Target, an MmcQ-like protein from Pedobacter: MITAAWIESVCLDFEGVTEHPHFDKKAFKFKNRIFATLDFERGKLSIKLSEIDQSVFCDFQPEKIYRANGAWGKQGWTIFAFNTLKSAMLIDALTLGYVMISQNKNKLS

Starting nanobody, numbered sequentially along the chain: QVQLVETGGGLVQPGGSLRLSCTASGFTSSFRLMTWYRQAPGKQRELVAVILSRNGSTNYTDSVRGRFTISRDNTKNMVYLQMNSLKPEDTAVYYCNVAGNISWGQGTQVTVSS

Here is the predicted structure of the unmutated complex.
Amino acid sequence: MITAAWIESVCLDFEGVTEHPHFDKKAFKFKNRIFATLDFERGKLSIKLSEIDQSVFCDFQPEKIYRANGAWGKQGWTIFAFNTLKSAMLIDALTLGYVMISQNKNKLS
Amino acid sequence: QVQLVETGGGLVQPGGSLRLSCTASGFTSSFRLMTWYRQAPGKQRELVAVILSRNGSTNYTDSVRGRFTISRDNTKNMVYLQMNSLKPEDTAVYYCNVAGNISWGQGTQVTVSS
Repeated sequence: MITAAWIESVCLDFEGVTEHPHFDKKAFKFKNRIFATLDFERGKLSIKLSEIDQSVFCDFQPEKIYRANGAWGKQGWTIFAFNTLKSAMLIDALTLGYVMISQNKNKLS
Repeated sequence: QVQLVETGGGLVQPGGSLRLSCTASGFTSSFRLMTWYRQAPGKQRELVAVILSRNGSTNYTDSVRGRFTISRDNTKNMVYLQMNSLKPEDTAVYYCNVAGNISWGQGTQVTVSS
């Protein structure tokens, strides 16, 4: 069983990541950009992923991994109901979100 | 740029043991999380074990839990994988990695065969 505390520790073990309050959740930033938020109370982790990665994860376990509502989902925010997911999947998803925000193009979007 | 060198693989009989080593270099700040993955022929690469530097927490894929032990030398950014009670199903190329890095080393071949 994966706990929110474990996920918090994993996020902080990525180089350059800091933790910040974000409404009723915790946000994880790299280079001052949020790539993940963690809802301790509801047991949900949200990660900003590319469209392709979002589709892959959502297709793999749609009951546990799904797009955020509305425009957030279209921007790549993907919700993981993590307590029954495997640690390997969560580490892979977090890595992809982290790498995506670290690979800034010349265009800002 | 991160460089990863895996060593310690080889041919071993079922029930045998191997100890894999990984040296990670080419970075300027502390690494935190270190991993072992493996890839068998025709299969996707899968996470085997993870160790966090912040609190030393470990986790394992179910098929290796109780048989494999991940450990690290935080002062040298080295990670190890002690593999006991090896099975033919453990045959794969083993790769180490560090959090946030998507590049891979050449890996080390582990072959478990009678």

All structures and binding effects described here are computed, not measured.

## Mutant 1: S29D

Consider S29D, at a CDR1 serine that rests against target Glu15. Relative to the starting design, predicted affinity is lowered, and the swap is dropped. No reliable bound arrangement emerges, but a carboxylate placed beside Glu15 would plausibly be repelled.

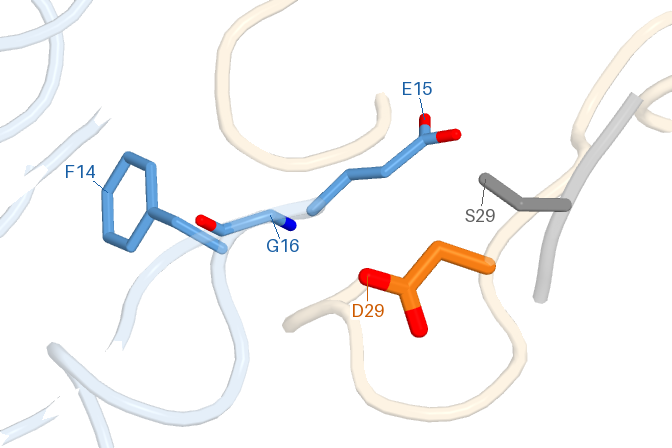
S29D overlaid on the earlier pose, with the old side chain gray, the new one orange and target Phe14, Glu15 and Gly16 blue. Only one of the repeated predictions is pictured each time, with dashes for its possible hydrogen bonds; the text goes by what most predictions agree on, which may be fewer bonds.

## Mutant 2: L33A/L52F/S53A/I102L

Binder Leu33 contacts target Val10 and Asp13, Leu52 contacts target Ser9 and Val10, and Ile102 meets target Val99. The backbones of Leu33 and Ser53 both hydrogen-bond to Asp13. Introducing L33A/L52F/S53A/I102L decreases predicted affinity, so the starting design remains the running best. The mutant cannot be placed with confidence, and the loss cannot be assigned to any one swap.

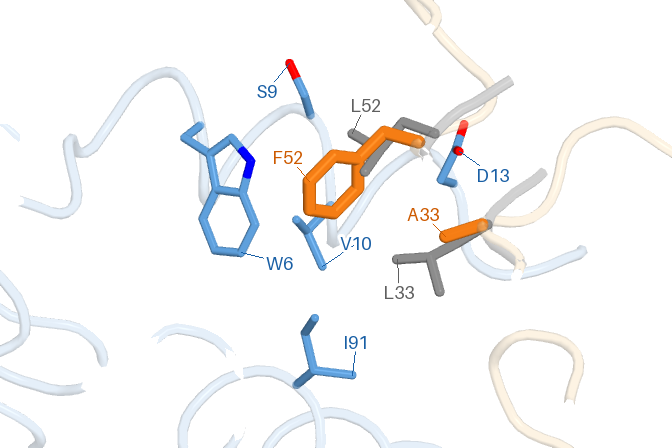
L52F and L33A overlaid on the earlier pose, with target Trp6, Ser9, Val10, Asp13 and Ile91.

## Mutant 3: R32N

R32N replaces a CDR1 arginine that lies against target Asp13. Computed against the running best, the outcome is negative for binding, and Arg32 stays. The new contacts are uncertain. A short, neutral amide probably complements the acidic Asp13 and Glu15 of the target less well than a long, cationic side chain.

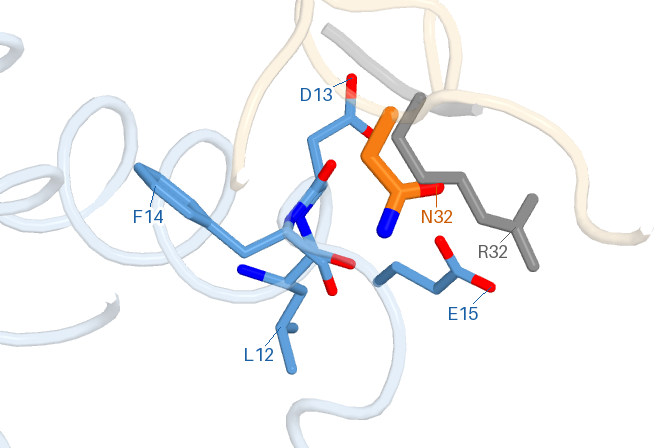
R32N overlaid on the earlier pose, with target Leu12, Asp13, Phe14 and Glu15.

## Mutant 4: A99F

A99F puts an aromatic ring in CDR3, where Ala99 touches target Phe14. The predicted affinity conferred by A99F trails that of the running best, and the swap is discarded. There is no dependable model of this complex, though the rigid ring may be too bulky for the space beside Phe14.

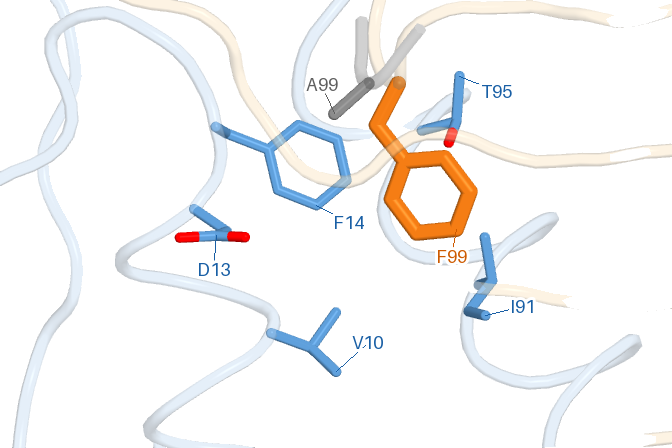
A99F overlaid on the earlier pose, with target Val10, Asp13, Phe14, Ile91 and Thr95.

## Mutant 5: F31K

Phe31 in CDR1 makes no persistent contact with the target. Bearing F31K, the binder is predicted to bind far more strongly, and it becomes the running best. Lys31 only grazes target Asp13, too little to explain the gain. In this design, however, binder Arg32 forms a salt bridge with target Glu15. Trading an unengaged aromatic ring for a positive charge may help CDR1 settle against this acidic stretch.

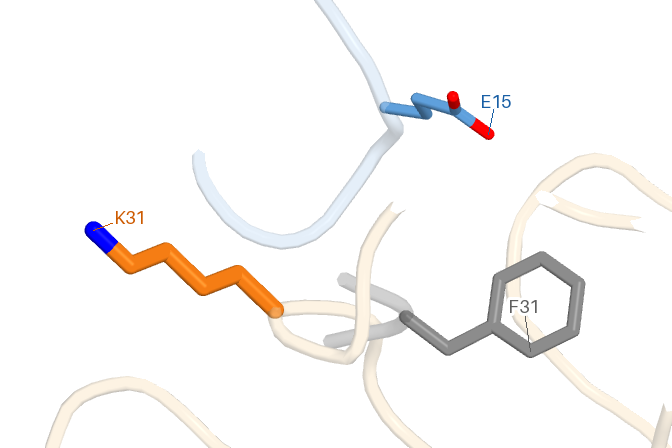
F31K, with target Glu15.

## Mutant 6: R32H

Consider R32H, which removes the arginine now packed against and salt-bridged to target Glu15. Relative to the running best, predicted affinity is sharply lowered, and Arg32 is retained. The binding mode is unresolved. Histidine is shorter and mostly uncharged at neutral pH, so, like asparagine, it probably lacks the reach and charge this position needs.

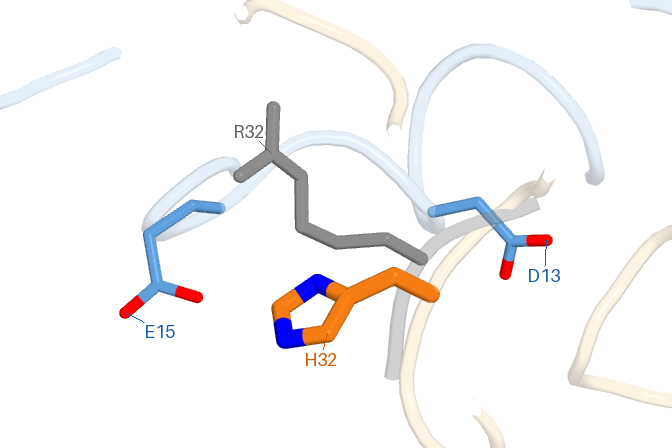
R32H, with target Asp13 and Glu15.

## Mutant 7: F27L

Phe27 in CDR1 makes only glancing contact with target Glu15. Introducing F27L leaves predicted affinity essentially unchanged, and the running best keeps Phe27. Leu27 has no lasting contact with the target, which suggests that the ring contributes little at this edge of the interface.

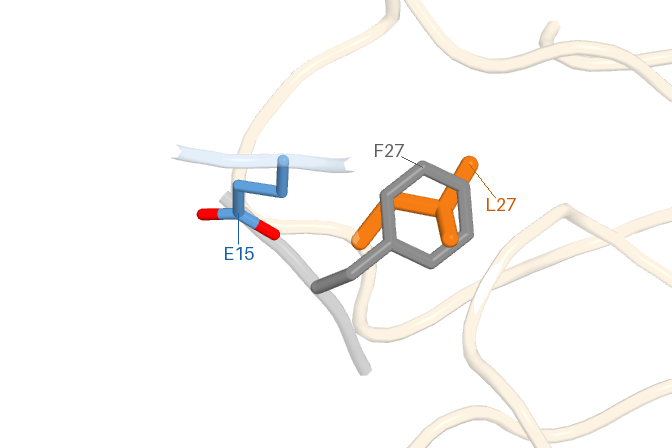
F27L, with target Glu15.

## Mutant 8: S53K

S53K alters a CDR2 serine that now hydrogen-bonds to target Asp13 through both backbone and side chain. The computed outcome against the running best is strongly negative for binding, and the swap is rejected. No trustworthy pose results. Although lysine complements aspartate in charge, it may be too long for a site where the binder backbone approaches Asp13 so closely.

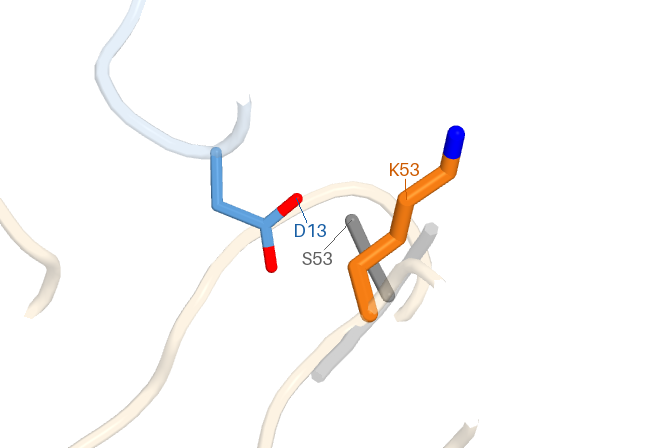
S53K, with target Asp13.

## Mutant 9: L33A

L33A, now on its own, trims a CDR1 leucine that touches target Val10 and Asp13 and bonds to Asp13 through its backbone. The predicted affinity conferred by L33A exceeds that of the running best, and the swap is carried forward with F31K.

Ala33 gives up Val10 but still lies against Asp13 and keeps a backbone hydrogen bond to it. The backbone-to-backbone bond from position 33 disappears, while binder Arg32 gains a hydrogen bond to the Asp13 backbone. A smaller side chain may let the loop fit better around this aspartate. The result also shows that an unfavorable combination, mutant 2, can contain a swap that helps in another setting.

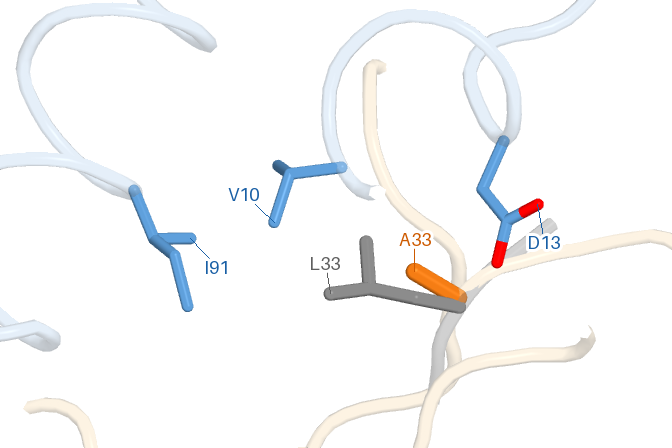
L33A, with target Val10, Asp13 and Ile91.

## Mutant 10: A99I

Ala99 in CDR3 still offers only a methyl group to target Phe14. Bearing A99I, the binder is expected to bind more strongly, and it takes over as the running best. Ile99 keeps the Phe14 contact and also reaches target Asp13. A branched aliphatic group probably fills space that alanine leaves empty and phenylalanine fits poorly, although the ring was tried on an earlier background.

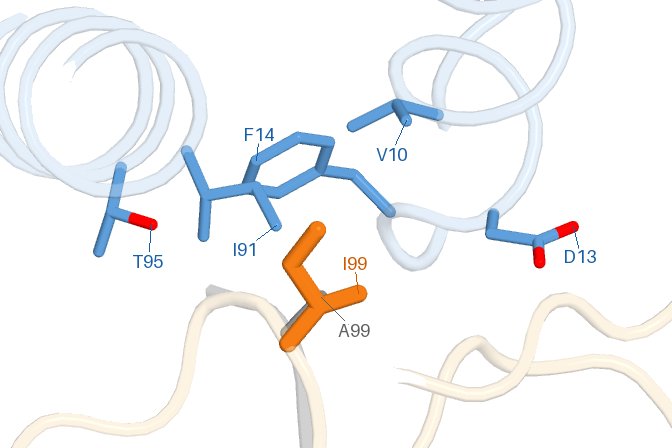
A99I, with target Val10, Asp13, Phe14, Ile91 and Thr95.

## Mutant 11: K31N/L52A/G100A/I102N

Consider K31N/L52A/G100A/I102N. Binder Lys31 brushes target Asp13, Leu52 and Ile102 sit against target Val10 and Val99 respectively, and Gly100 skims target Phe14, Thr95, Tyr98 and Val99. Relative to the running best, predicted affinity is greatly lowered, and none of the swaps is kept. The complex is not reliably modelled. Lost hydrophobic packing, lost positive charge and crowding at position 100 could each contribute.

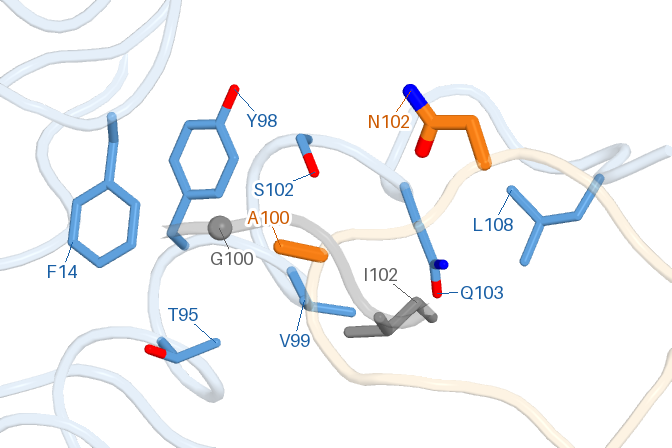
G100A and I102N, with target Phe14, Thr95, Tyr98, Val99, Ser102, Gln103 and Leu108.

## Mutant 12: L52F

Leu52 in CDR2 rests on Val10, in a target helix. Introducing L52F decreases predicted affinity, and the running best stands. Phe52 spreads across target Trp6, Ser9 and Val10, but binder Tyr37 loses its hydrogen bond to target Asp92, and binder Asn59 loses contact with target Ser87. The larger ring seems to gain local contacts at the cost of the fit elsewhere.

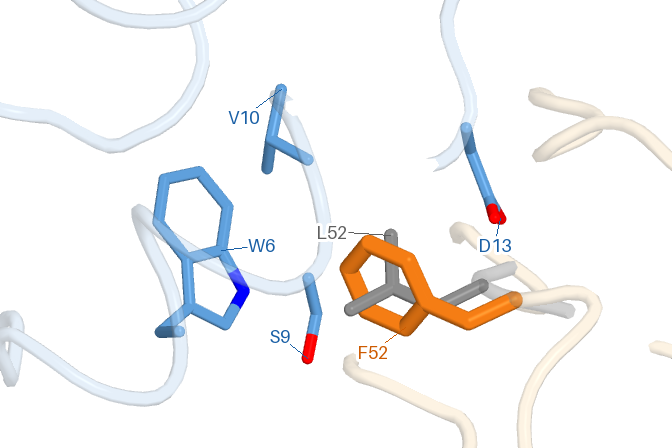
L52F, with target Trp6, Ser9, Val10 and Asp13.

## Mutant 13: L52S

L52S exchanges the same leucine, next to target Val10, for a small polar residue. Computed against the running best, the outcome is heavily negative for binding, and the swap is set aside. Ser52 makes only marginal contact with target Ser9 and Asp13, and the binder shifts on the target. Together with L52F, this suggests that the position prefers a nonpolar side chain of moderate size.

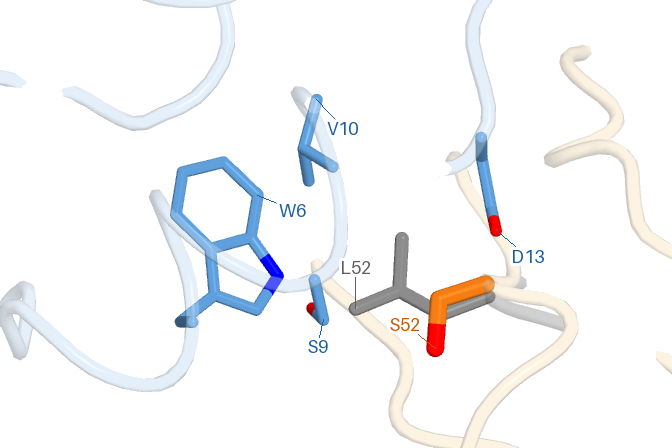
L52S, with target Trp6, Ser9, Val10 and Asp13.

## Mutant 14: G100A

G100A adds a methyl group to the CDR3 glycine that lightly touches target Phe14, Thr95, Tyr98 and Val99. The modelled affinity conferred by G100A falls far behind that of the running best, so Gly100 stays.

Ala100 presses against Phe14 and Tyr98, while binder Leu52 gains contact with target Ser9 and binder Ile99 with target Ile91. However, Ile99 parts from target Asp13, and binder Ile102 from target Val99. The methyl may act as a wedge, or the loop may need a backbone conformation that glycine adopts more easily.

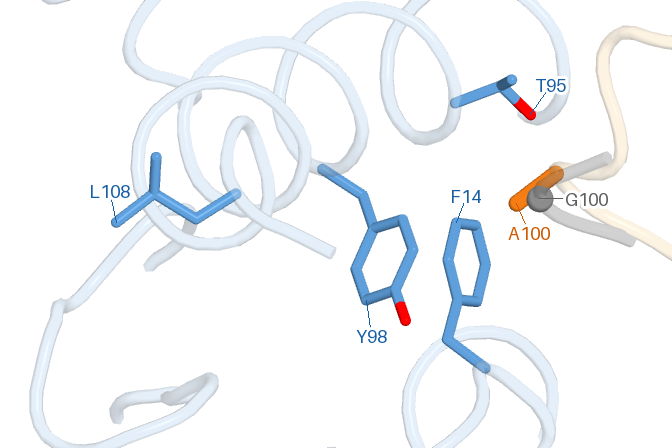
G100A, with target Phe14, Thr95, Tyr98 and Leu108.

## Mutant 15: L52H/S53A/I99V/I102L

In CDR2, Leu52 touches target Val10 and Ser53 hydrogen-bonds to target Asp13. In CDR3, Ile99 meets target Asp13 and Phe14, and Ile102 meets target Val99. Bearing L52H/S53A/I99V/I102L, the binder is predicted to bind far less strongly, and the running best is unchanged. No convincing bound structure is obtained. A polar ring at 52 and reduced bulk at 99 are plausible causes, but neither is tested alone.

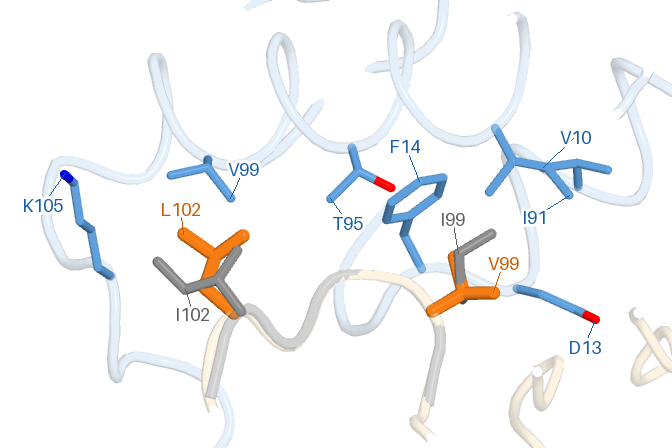
I99V and I102L overlaid on the earlier pose, with target Val10, Asp13, Phe14, Ile91, Thr95, Val99 and Lys105.

## Mutant 16: K31Y

Consider K31Y, which returns an aromatic ring to the CDR1 position where lysine grazes target Asp13. Relative to the running best, predicted affinity is much lower, and Lys31 is kept. Tyr31 finds no stable partner on the target. Binder Thr28 gains a hydrogen bond to target Glu15 and binder Leu52 reaches target Ser9, but Arg32 loses its bond to the target's Asp13 backbone. Both phenylalanine and tyrosine thus fare poorly against lysine, consistent with an indirect effect through charge or loop conformation.

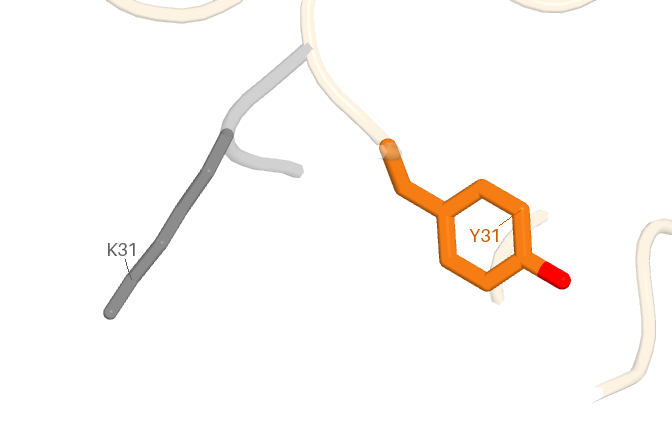
K31Y, with the earlier binder overlaid on the new pose and no target residue near enough to draw.

## Mutant 17: L52V/S53A/N55D/I102L

Binder Leu52 and Ile102 contact target Val10 and Val99 respectively, Ser53 bonds to target Asp13 through backbone and hydroxyl, and Asn55 in CDR2 has no consistent contact. Introducing L52V/S53A/N55D/I102L increases predicted affinity, and all four swaps enter the running best.

Val52 and Asp55 both lie against target Ser9, Ala53 keeps the backbone bond to Asp13, and Leu102 preserves the contact with target Val99. Binder Arg54 gains a backbone hydrogen bond to Asp13, and binder Ser57 gains a hydrogen bond to target Trp6. CDR2 appears to sit better along the helix, though no single swap can be credited. S53A and I102L also occur in mutants 2 and 15, so those losses do not show either swap to be harmful in itself.

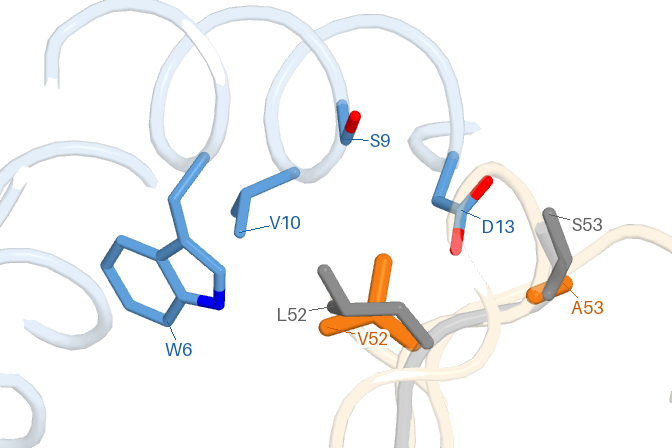
L52V and S53A, with target Trp6, Ser9, Val10 and Asp13.

## Mutant 18: V50R/V52I/R54G/D55S

All four swaps fall in CDR2. Val50 touches target Ile91, Val52 and Asp55 touch target Ser9, and Arg54 lies along target Ser9 and Leu12 with its backbone bonded to Asp13. The computed outcome for V50R/V52I/R54G/D55S is strongly negative for binding, and the running best is retained. The mutant's placement is uncertain and the effects cannot be separated. Arg50 would bring a large charged group to a hydrophobic contact, while Gly54 would remove packing and could loosen the loop.

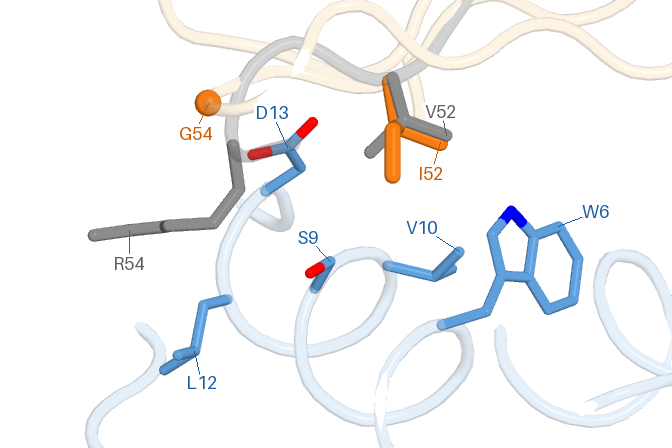
V52I and R54G overlaid on the earlier pose, with target Trp6, Ser9, Val10, Leu12 and Asp13.

## Mutant 19: S57P

S57P replaces the CDR2 serine that hydrogen-bonds to target Trp6. The predicted affinity conferred by S57P trails that of the running best by a wide margin, and Ser57 stays. No well-defined complex is found. Proline lacks the hydroxyl and restricts the backbone, so it probably removes the bond and may also distort CDR2.

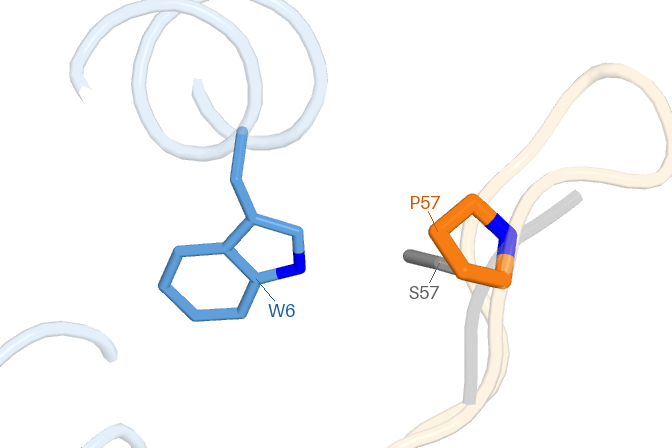
S57P overlaid on the earlier pose, with target Trp6.

## Final design and target preferences

The overall best is mutant 17, which carries F31K/L33A/L52V/S53A/N55D/A99I/I102L relative to the start. Its interface is modelled with confidence, and it is predicted to bind far more strongly than the starting nanobody.

Final sequence: QVQLVETGGGLVQPGGSLRLSCTASGFTSSKRAMTWYRQAPGKQRELVAVIVARDGSTNYTDSVRGRFTISRDNTKNMVYLQMNSLKPEDTAVYYCNVIGNLSWGQGTQVTVSS

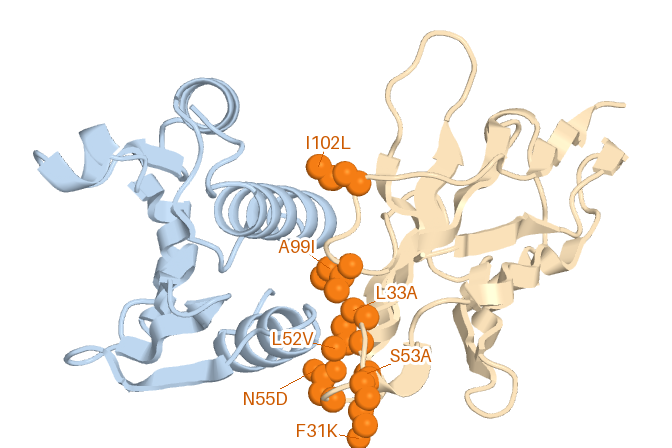
The final complex, with the target pale blue, the binder pale orange and side chains that differ from the start as orange spheres.

The predictions favor a binder organized around target Asp13, Phe14 and Glu15. Asp13 takes hydrogen bonds from the binder backbone at 33, 53 and 54, and small side chains at 33 and 53 appear to suit that close approach. Binder Arg32 supplies the length and charge to pair with Glu15, and lysine is strongly favored over an aromatic residue at 31 despite making little contact.

Around this center, the models favor moderate aliphatic side chains: isoleucine at 99 against target Phe14, valine or leucine at 52 near target Ser9 and Val10, and leucine or isoleucine at 102 against target Val99. Position 100 is best left as glycine, and serine at 57 provides a hydrogen bond to target Trp6. Binder Tyr37, Leu47, Val50, Asn59 and Asp62 complete the modelled interface with target Asp92, Ala88, Ile91, Ser87 and Lys86 respectively, although none is varied alone.

The predictions disfavor aspartate at 29, shorter neutral residues at 32, phenylalanine at 52 or 99, serine at 52, lysine at 53, proline at 57 and even a methyl group at 100. Added bulk or charge appears useful only where it leaves the surrounding hydrogen bonds and packing largely intact.